Shaping a minibinder against a Hyphomicrobiales terminase

The starting design is an 86-residue minibinder that lays its strands and loops against a helix and a neighboring loop of its target, a terminase from Hyphomicrobiales. Every structure and binding effect here is predicted by computation, and none is measured.

Target sequence: MRGSRVRGRKPNEIAAGSSPIGTVPRPPAWLSADAKREWKRVAPILVERGHLEDADLSILANCCDAFGTMVAMARKIETEGATIPNARGELKRNPATGIKNEAAIRHKQLCAELGLTPVSRARSNFKVANDDDLSFLD

Starting binder sequence: MSIKEVVEEVLNEYGLSFEVQEFSKNVAYHFDINGDEFTILYYKAKKDDEVIVQLLGEEDDEEPKTIKKKDFKKEFKEYVEKYLNR

Binder F23 rests on target P44, I45 and E48, while binder S24, K25 and N26 hydrogen-bond to that glutamate. Binder H30, T39 and L56 surround target K40, and binder E37 forms a salt bridge with target R37. On the target's loop, binder Y43 and Q54 hydrogen-bond to the backbone of target V24, and binder E63 pairs with target R26. Each trial mutates the binder and is compared with the working design, the best so far.

1. What happens with F23P/D61E, given that F23 lies against target P44, I45 and E48, and D61 touches target R26 and makes a backbone hydrogen bond with it? Result: The variant ranks far lower and is set aside. No reliable binding arrangement emerges. Proline removes a broad aromatic surface and constrains the backbone, which is a plausible cause, although D61E may contribute.

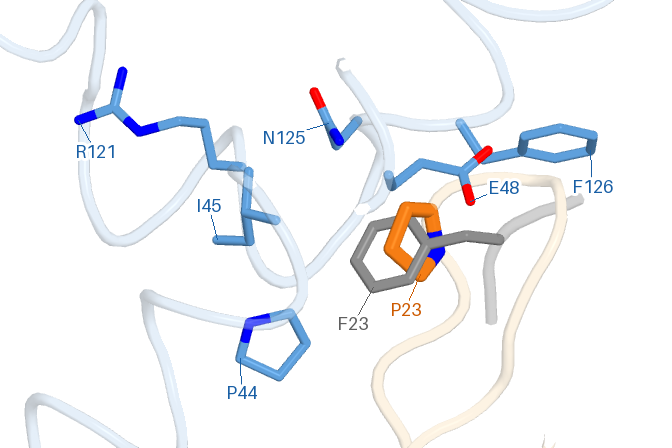
F23P is overlaid on the earlier pose near target P44, I45 and E48, with the old side chain gray, the new one orange and target residues blue. These views use one predicted model apiece and draw its polar contacts as dashes; a bond that most other predictions lack is treated as absent in the text.

2. How does V20M/E37D/Q54L/G57Q fare? V20 has no steady target contact, E37 pairs with target R37, Q54 hydrogen-bonds to the backbone of target V24, and both E37 and G57 make backbone hydrogen bonds to target K40. Result: These mutations are expected to reduce affinity sharply and are dropped. The binder cannot be placed with confidence. Leucine's side chain cannot replace glutamine's hydrogen bond, and losing glycine may strain the loop, but neither effect is isolated.

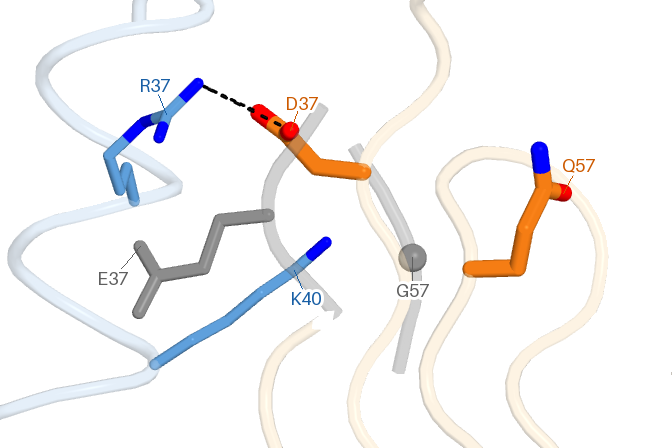
E37D and G57Q are shown with target R37 and K40.

3. Y43 leans on target T23 and hydrogen-bonds to the backbone of target V24, while E58 only grazes target A33, K36 and K40. What follows from Y43T/E58W? Result: It ranks far lower, so the starting design stays. Its position on the target is uncertain. Threonine is probably too short to do either of tyrosine's jobs, and the bulky tryptophan may also be hard to accommodate.

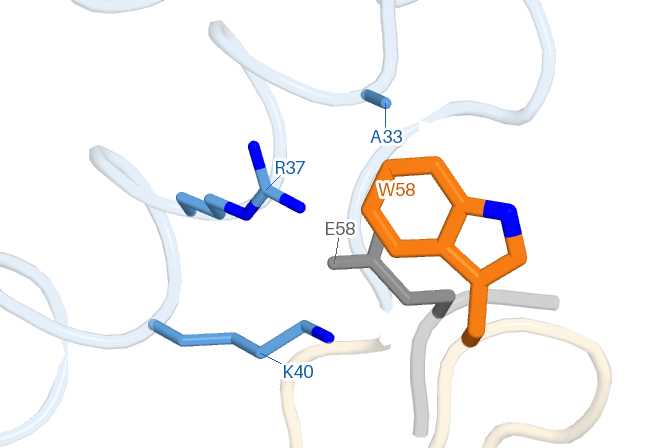
E58W is overlaid on the earlier pose beside target A33, R37 and K40.

4. What about L41F/E58D, where L41 contacts target V24 and P44, and E58 brushes target A33, K36 and K40? Result: The pair is expected to enhance affinity and enters the working design. The binder shifts, F41 reaches target K40 as well as V24 and P44, and D58 makes a backbone hydrogen bond to target K36. Binder A28 leaves target P44. The larger ring may cover this largely nonpolar patch better, though the two mutations cannot be credited separately.

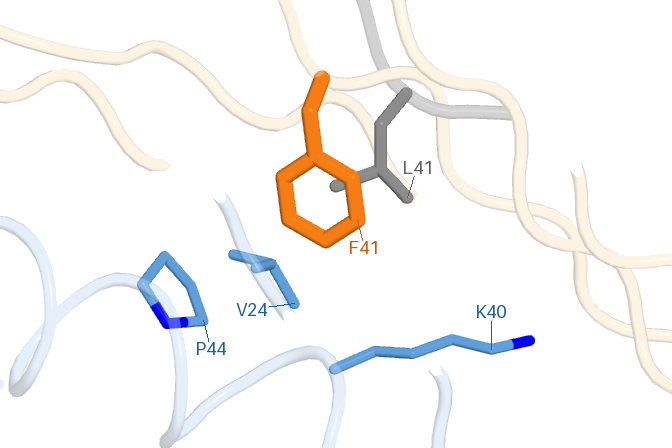
L41F is shown among target V24, K40 and P44.

5. Where does E19Y/E22L/E37D/L56I land? E19 and E22 have no steady target partners, E37 forms salt bridges with target R37 and K40, and L56 lies against target K40. Result: It ranks lower and is not kept. D37 and I56 preserve their predecessors' contacts, and Y19 and L22 gain none. Elsewhere, binder K25 loses its hold on target E48, but the contacts at the mutated sites do not explain the decline.

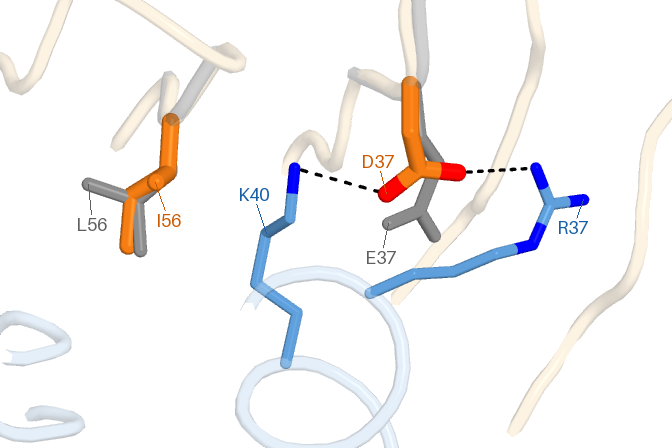
E37D and L56I appear with target R37 and K40, the old binder overlaid on the new pose.

6. E37 rests on target R37, pairs with both target R37 and K40, and has a backbone hydrogen bond to the latter, while K44 has no steady contact. What does E37N/K44R do? Result: This variant ranks higher and becomes the working design. N37 gives up the salt bridges, keeps the other contacts and adds a side-chain hydrogen bond to target K40. R44 finds no steady partner. As the pose shifts, binder K25 leaves target E48 and binder F41 leaves target K40. A neutral amide seems to suit this basic patch, although K44R may share the credit.

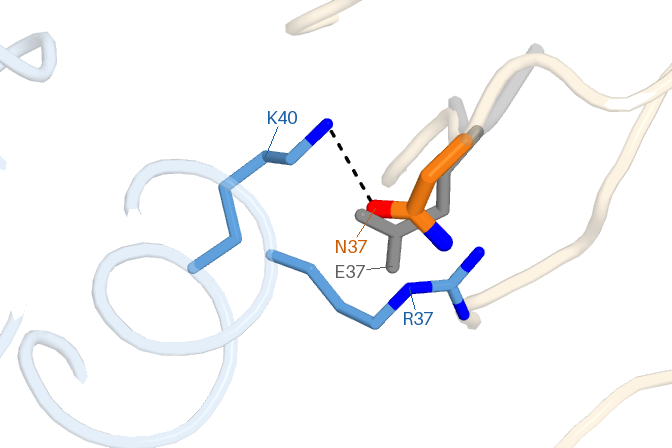
E37N is shown beside target R37 and K40.

7. What should we expect of D32E/P64L, when D32 forms a salt bridge with target R37 and P64 touches target T23? Result: Predicted affinity falls steeply, and the pair is discarded. L64 still touches target T23, but E32 has no steady contact. In the shifted pose, binder D58 pairs with target K40, while binder N37 loses its side-chain hydrogen bond to that lysine. Glutamate keeps the charge, so its extra length may misplace the carboxylate.

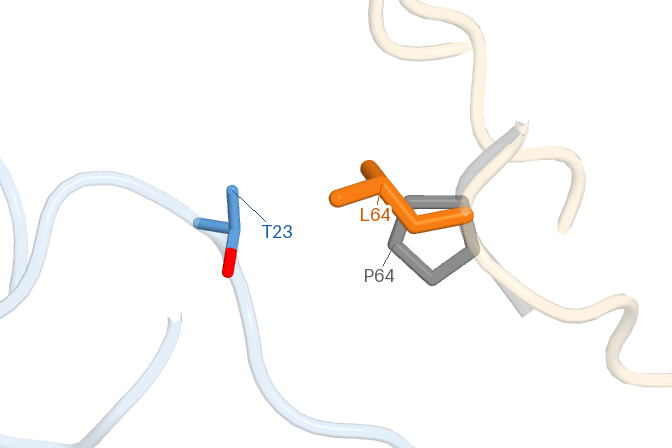
P64L appears with target T23, the old binder overlaid on the new pose.

8. How does the interface respond to F23R/S24R/F41V/Y43Q? F23 covers target P44, I45 and E48, S24 hydrogen-bonds to target E48, F41 meets target V24 and P44, and Y43 engages target T23 and V24. Result: The variant ranks far below the working design, which stands. No dependable pose is found. Replacing three aromatic rings at once probably strips away much of the nonpolar packing.

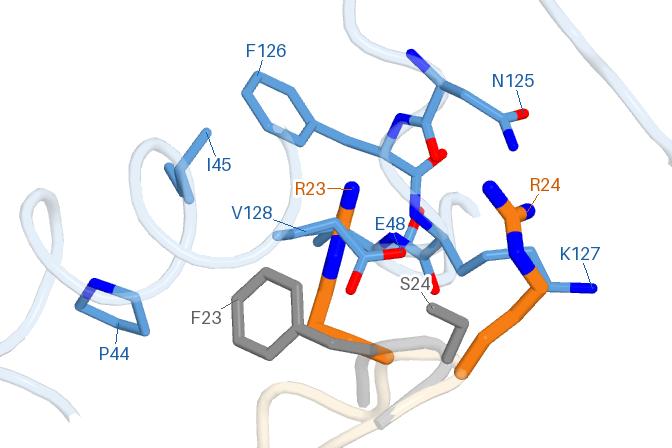
F23R and S24R are overlaid on the earlier pose near target P44, I45 and E48.

9. At this stage N26 and Y42 have no steady target contacts, E22 skims target K127 and V128, and T39 sits against target K40. What comes of E22V/N26M/T39S/Y42L? Result: The set is expected to enhance affinity, and all four mutations are carried forward. The pose shifts, with M26 settling on target P44 and V47, S39 staying against target K40, and V22 grazing target L134. Binder L42, K4 and V27 now gather around target L137, near the end of that chain. New hydrophobic contact at two sites is the likely benefit, though no single mutation is isolated.

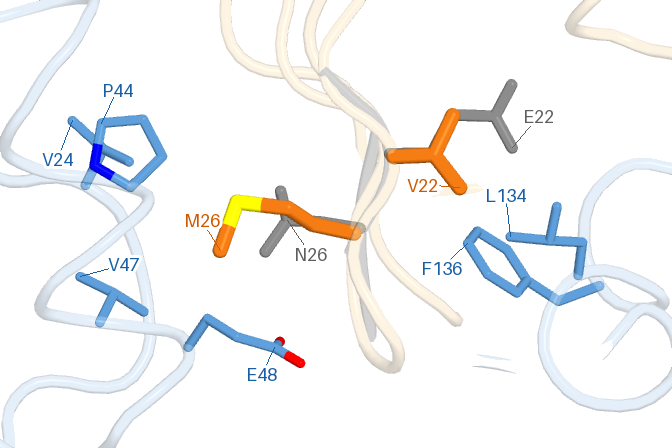
N26M and E22V appear near target P44, V47 and L134, the old binder overlaid on the new pose.

10. What is the effect of V27L/K74R, with V27 touching target L137 and K74 lacking a steady partner? Result: The ranking is about the same, and neither mutation is adopted. L27 still meets target L137. Binder R44 gains a hydrogen bond to target S135 while binder K4 loses target L137, changes that may offset each other.

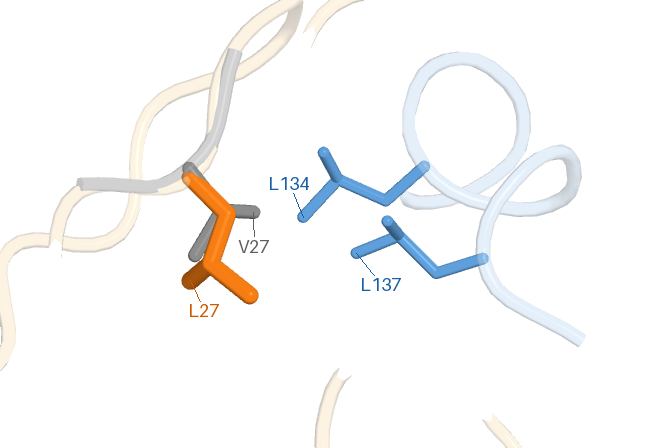
V27L is shown with target L134 and L137.

11. S24 hydrogen-bonds to target E48 through backbone and side chain, M26 covers target P44 and V47, H30 grazes target K40 and R41, and R44 now rests on target F136. How does S24R/M26S/H30I/R44K compare? Result: It is expected to reduce affinity greatly and is rejected. The binder shifts. R24 keeps only the backbone bond to target E48 and pairs with target D133, S26 scarcely reaches the target, I30 has no steady contact, and K44 stays on target F136. Fresh contacts from binder Q21, V27 and L56 apparently cannot make up for losses such as methionine's packing and serine's hydrogen bond.

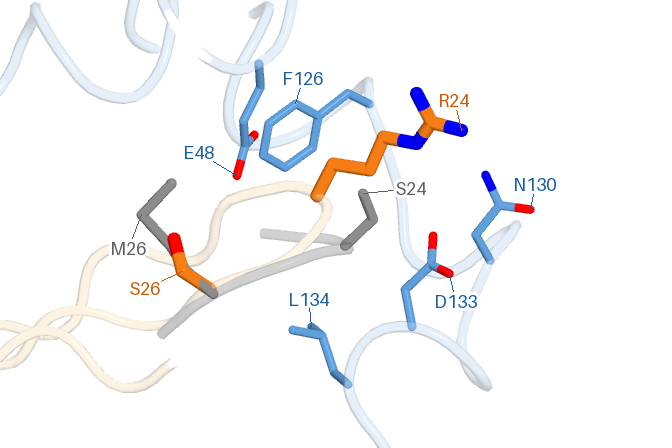
S24R and M26S appear near target E48, D133 and L134, the old binder overlaid on the new pose.

12. Neither D58 nor Y83 has a steady target contact in the working design. Where does D58N/Y83M rank? Result: It comes out roughly level, leaving the working design in place. N58 makes a backbone hydrogen bond to target K36, M83 finds no partner, and binder V27 adds contact with target L134. Extra contacts evidently need not raise predicted affinity.

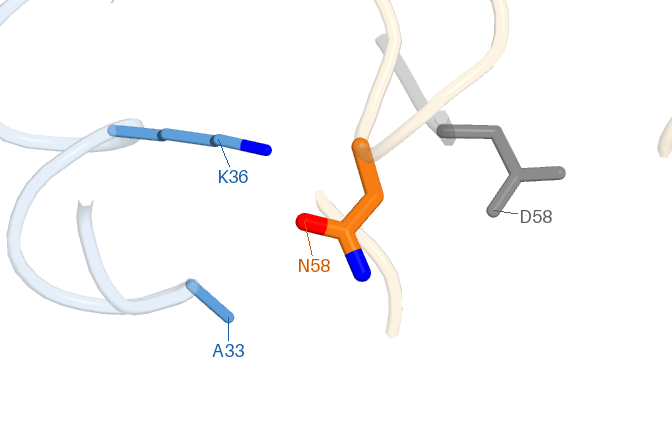
D58N is shown beside target A33 and K36.

13. What happens under N37Y/E63Y, given that N37 touches target R37 and hydrogen-bonds to target K40, while E63 forms a salt bridge with target R26? Result: The pair ranks lower and is left behind. Y37 lies against target R37 and K40 and keeps the backbone hydrogen bond, but not the side-chain one. Y63 hardly reaches target R26, and binder K4, D61 and P64 lose their packing. Trading well-placed polar groups for bulk probably costs more than it returns.

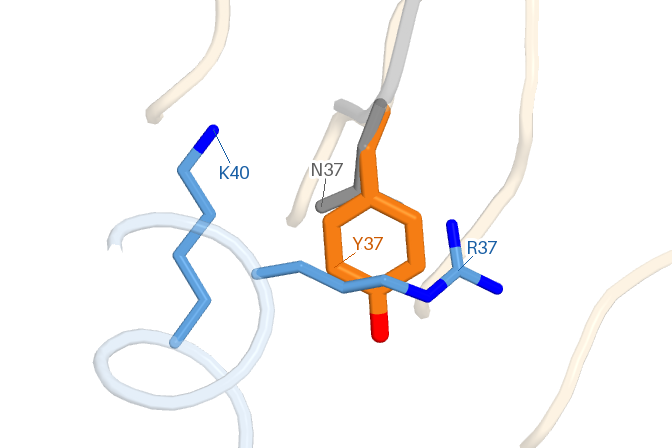
N37Y is shown with target R37 and K40.

14. How will D32E/I40L/F41L/R44K turn out? D32 pairs with target R37, I40 has no steady contact, F41 currently spans target V24, K40 and P44, and R44 touches target F136. Result: These mutations are expected to reduce affinity and are not retained. E32 only brushes target R37, L41 no longer reaches target K40, and binder N37 loses its side-chain hydrogen bond to that lysine. L40 and K44 behave like their predecessors. The losses at binder positions 32 and 37 echo trial 7, suggesting that aspartate's length matters, though neither trial tests it alone.

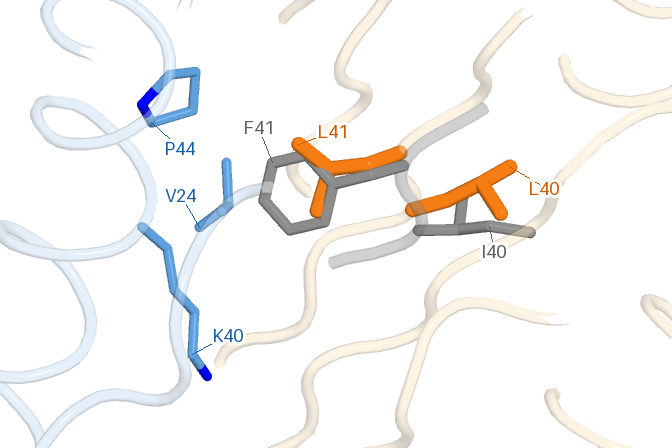
F41L and I40L are shown with target V24, K40 and P44.

15. M26 lies on target P44 and V47, H30 skims target K40 and R41, D32 pairs with target R37, and L56 presses against target K40. What does M26K/H30D/D32Q/L56E bring? Result: It ranks far lower and is abandoned. There is no trustworthy pose from which to read contacts. Putting charges at two nonpolar contacts while neutralizing a salt-bridge partner is a likely explanation.

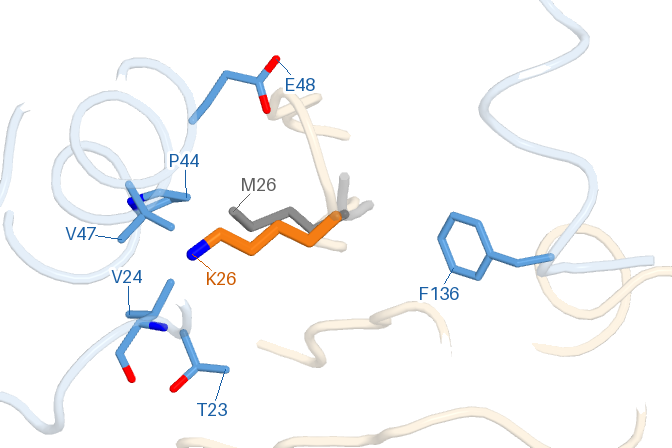
M26K is overlaid on the earlier pose near target P44, V47 and E48.

16. K4 rests against target L137, and D61 against target R26. Which way does K4R/D61N go? Result: Predicted affinity is essentially unchanged, and the working design stays. R4 and N61 keep the same contacts, suggesting that binder position 61 does not need a negative charge to sit beside this arginine.

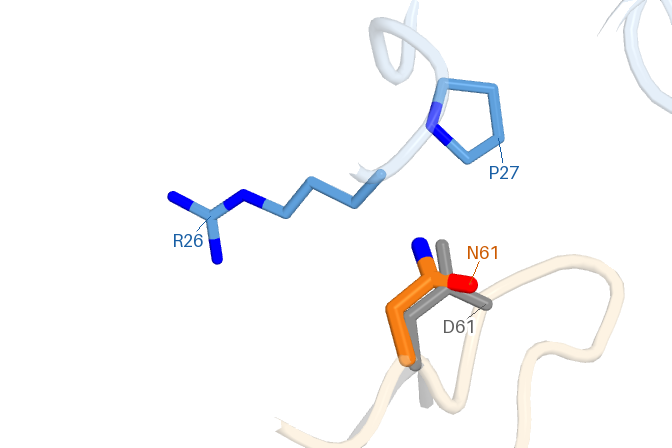
D61N is shown beside target R26 and P27.

17. What of K4R/K70S, where K4 touches target L137 and K70 has no steady partner? Result: The variant ranks about level and is not taken up. R4 meets target L137, and S70 gains no contact. Lysine and arginine both have long aliphatic stems, which may serve equally well against leucine.

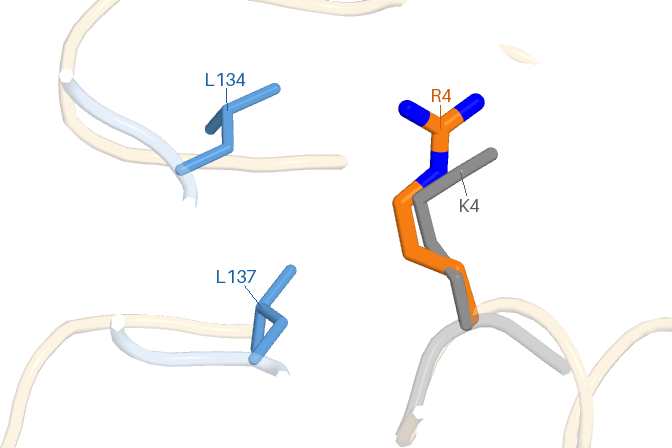
K4R is shown with target L134 and L137.

18. How does K4R/K65E perform, changing the same neighbor of target L137 and reversing the charge of K65, which has no steady target contact? Result: Little change in affinity is expected, so the working design holds. R4 again contacts target L137, and E65 remains unengaged, which probably explains why the reversal is tolerated.

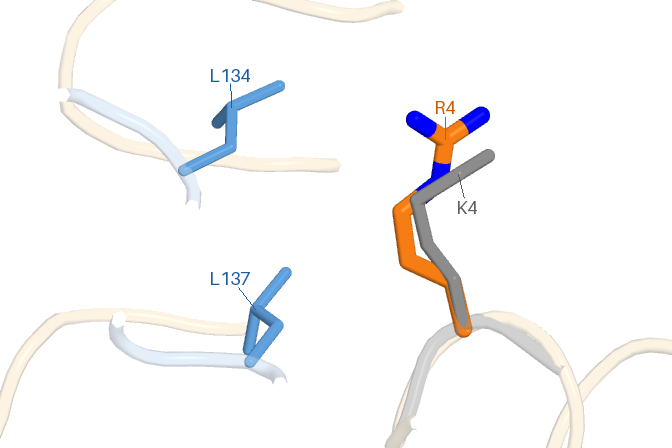
K4R appears with target L134 and L137, the old binder overlaid on the new pose.

19. V27 contacts target L137, and D58 has no steady partner. What happens when V27L/D58N changes both? Result: The ranking hardly moves, and the pair is not kept. L27 stays on target L137, N58 makes its backbone hydrogen bond to target K36, and binder K4 loses target L137. That loss also occurs in trial 10, hinting that the larger leucine displaces the lysine.

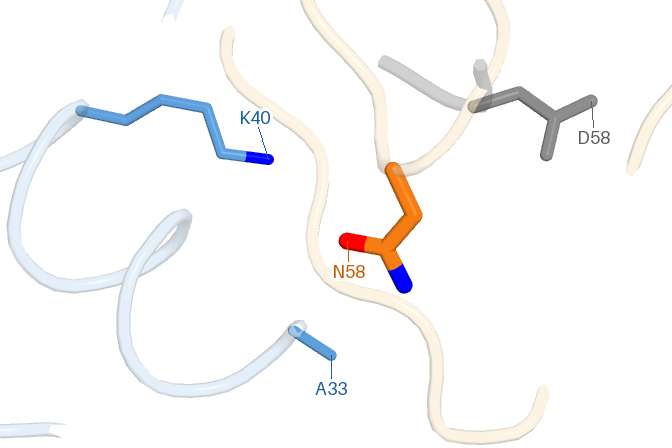
D58N is shown with target A33 and K40.

The best design overall comes from trial 9 and carries E22V/N26M/E37N/T39S/L41F/Y42L/K44R/E58D, accumulated in trials 4, 6 and 9. It ranks far higher than the starting design, and its interface is predicted with confidence.

Final binder sequence: MSIKEVVEEVLNEYGLSFEVQVFSKMVAYHFDINGDNFSIFLYRAKKDDEVIVQLLGDEDDEEPKTIKKKDFKKEFKEYVEKYLNR

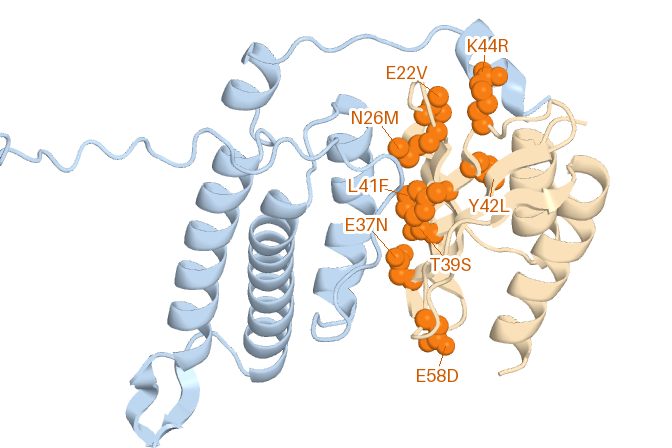
The whole final complex is shown with the target pale blue, the binder pale orange and side chains that differ from the start as orange spheres.

What, then, does this target want? Because the mutations come in groups, preferences at single positions remain inferences. The predictions favor substantial nonpolar side chains around target P44, supplied by binder F23, M26 and F41. They also favor enclosing target L137 with binder I3, V27, L42 and either lysine or arginine at position 4, while binder R44 and K69 engage the neighboring target residues.

Among polar contacts, the predictions favor fit over charge alone: a short acid at binder 32 for target R37, an amide at binder 37 for target K40, and serine at binder 24 for target E48. Binder S39 and L56 flank target K40, while binder Y43, Q54 and E63 hold the target loop from T23 to R26. The predictions argue against removing the interface's aromatic rings, charging binder positions 26 and 56, lengthening binder D32, or exchanging well-placed polar groups for bulk.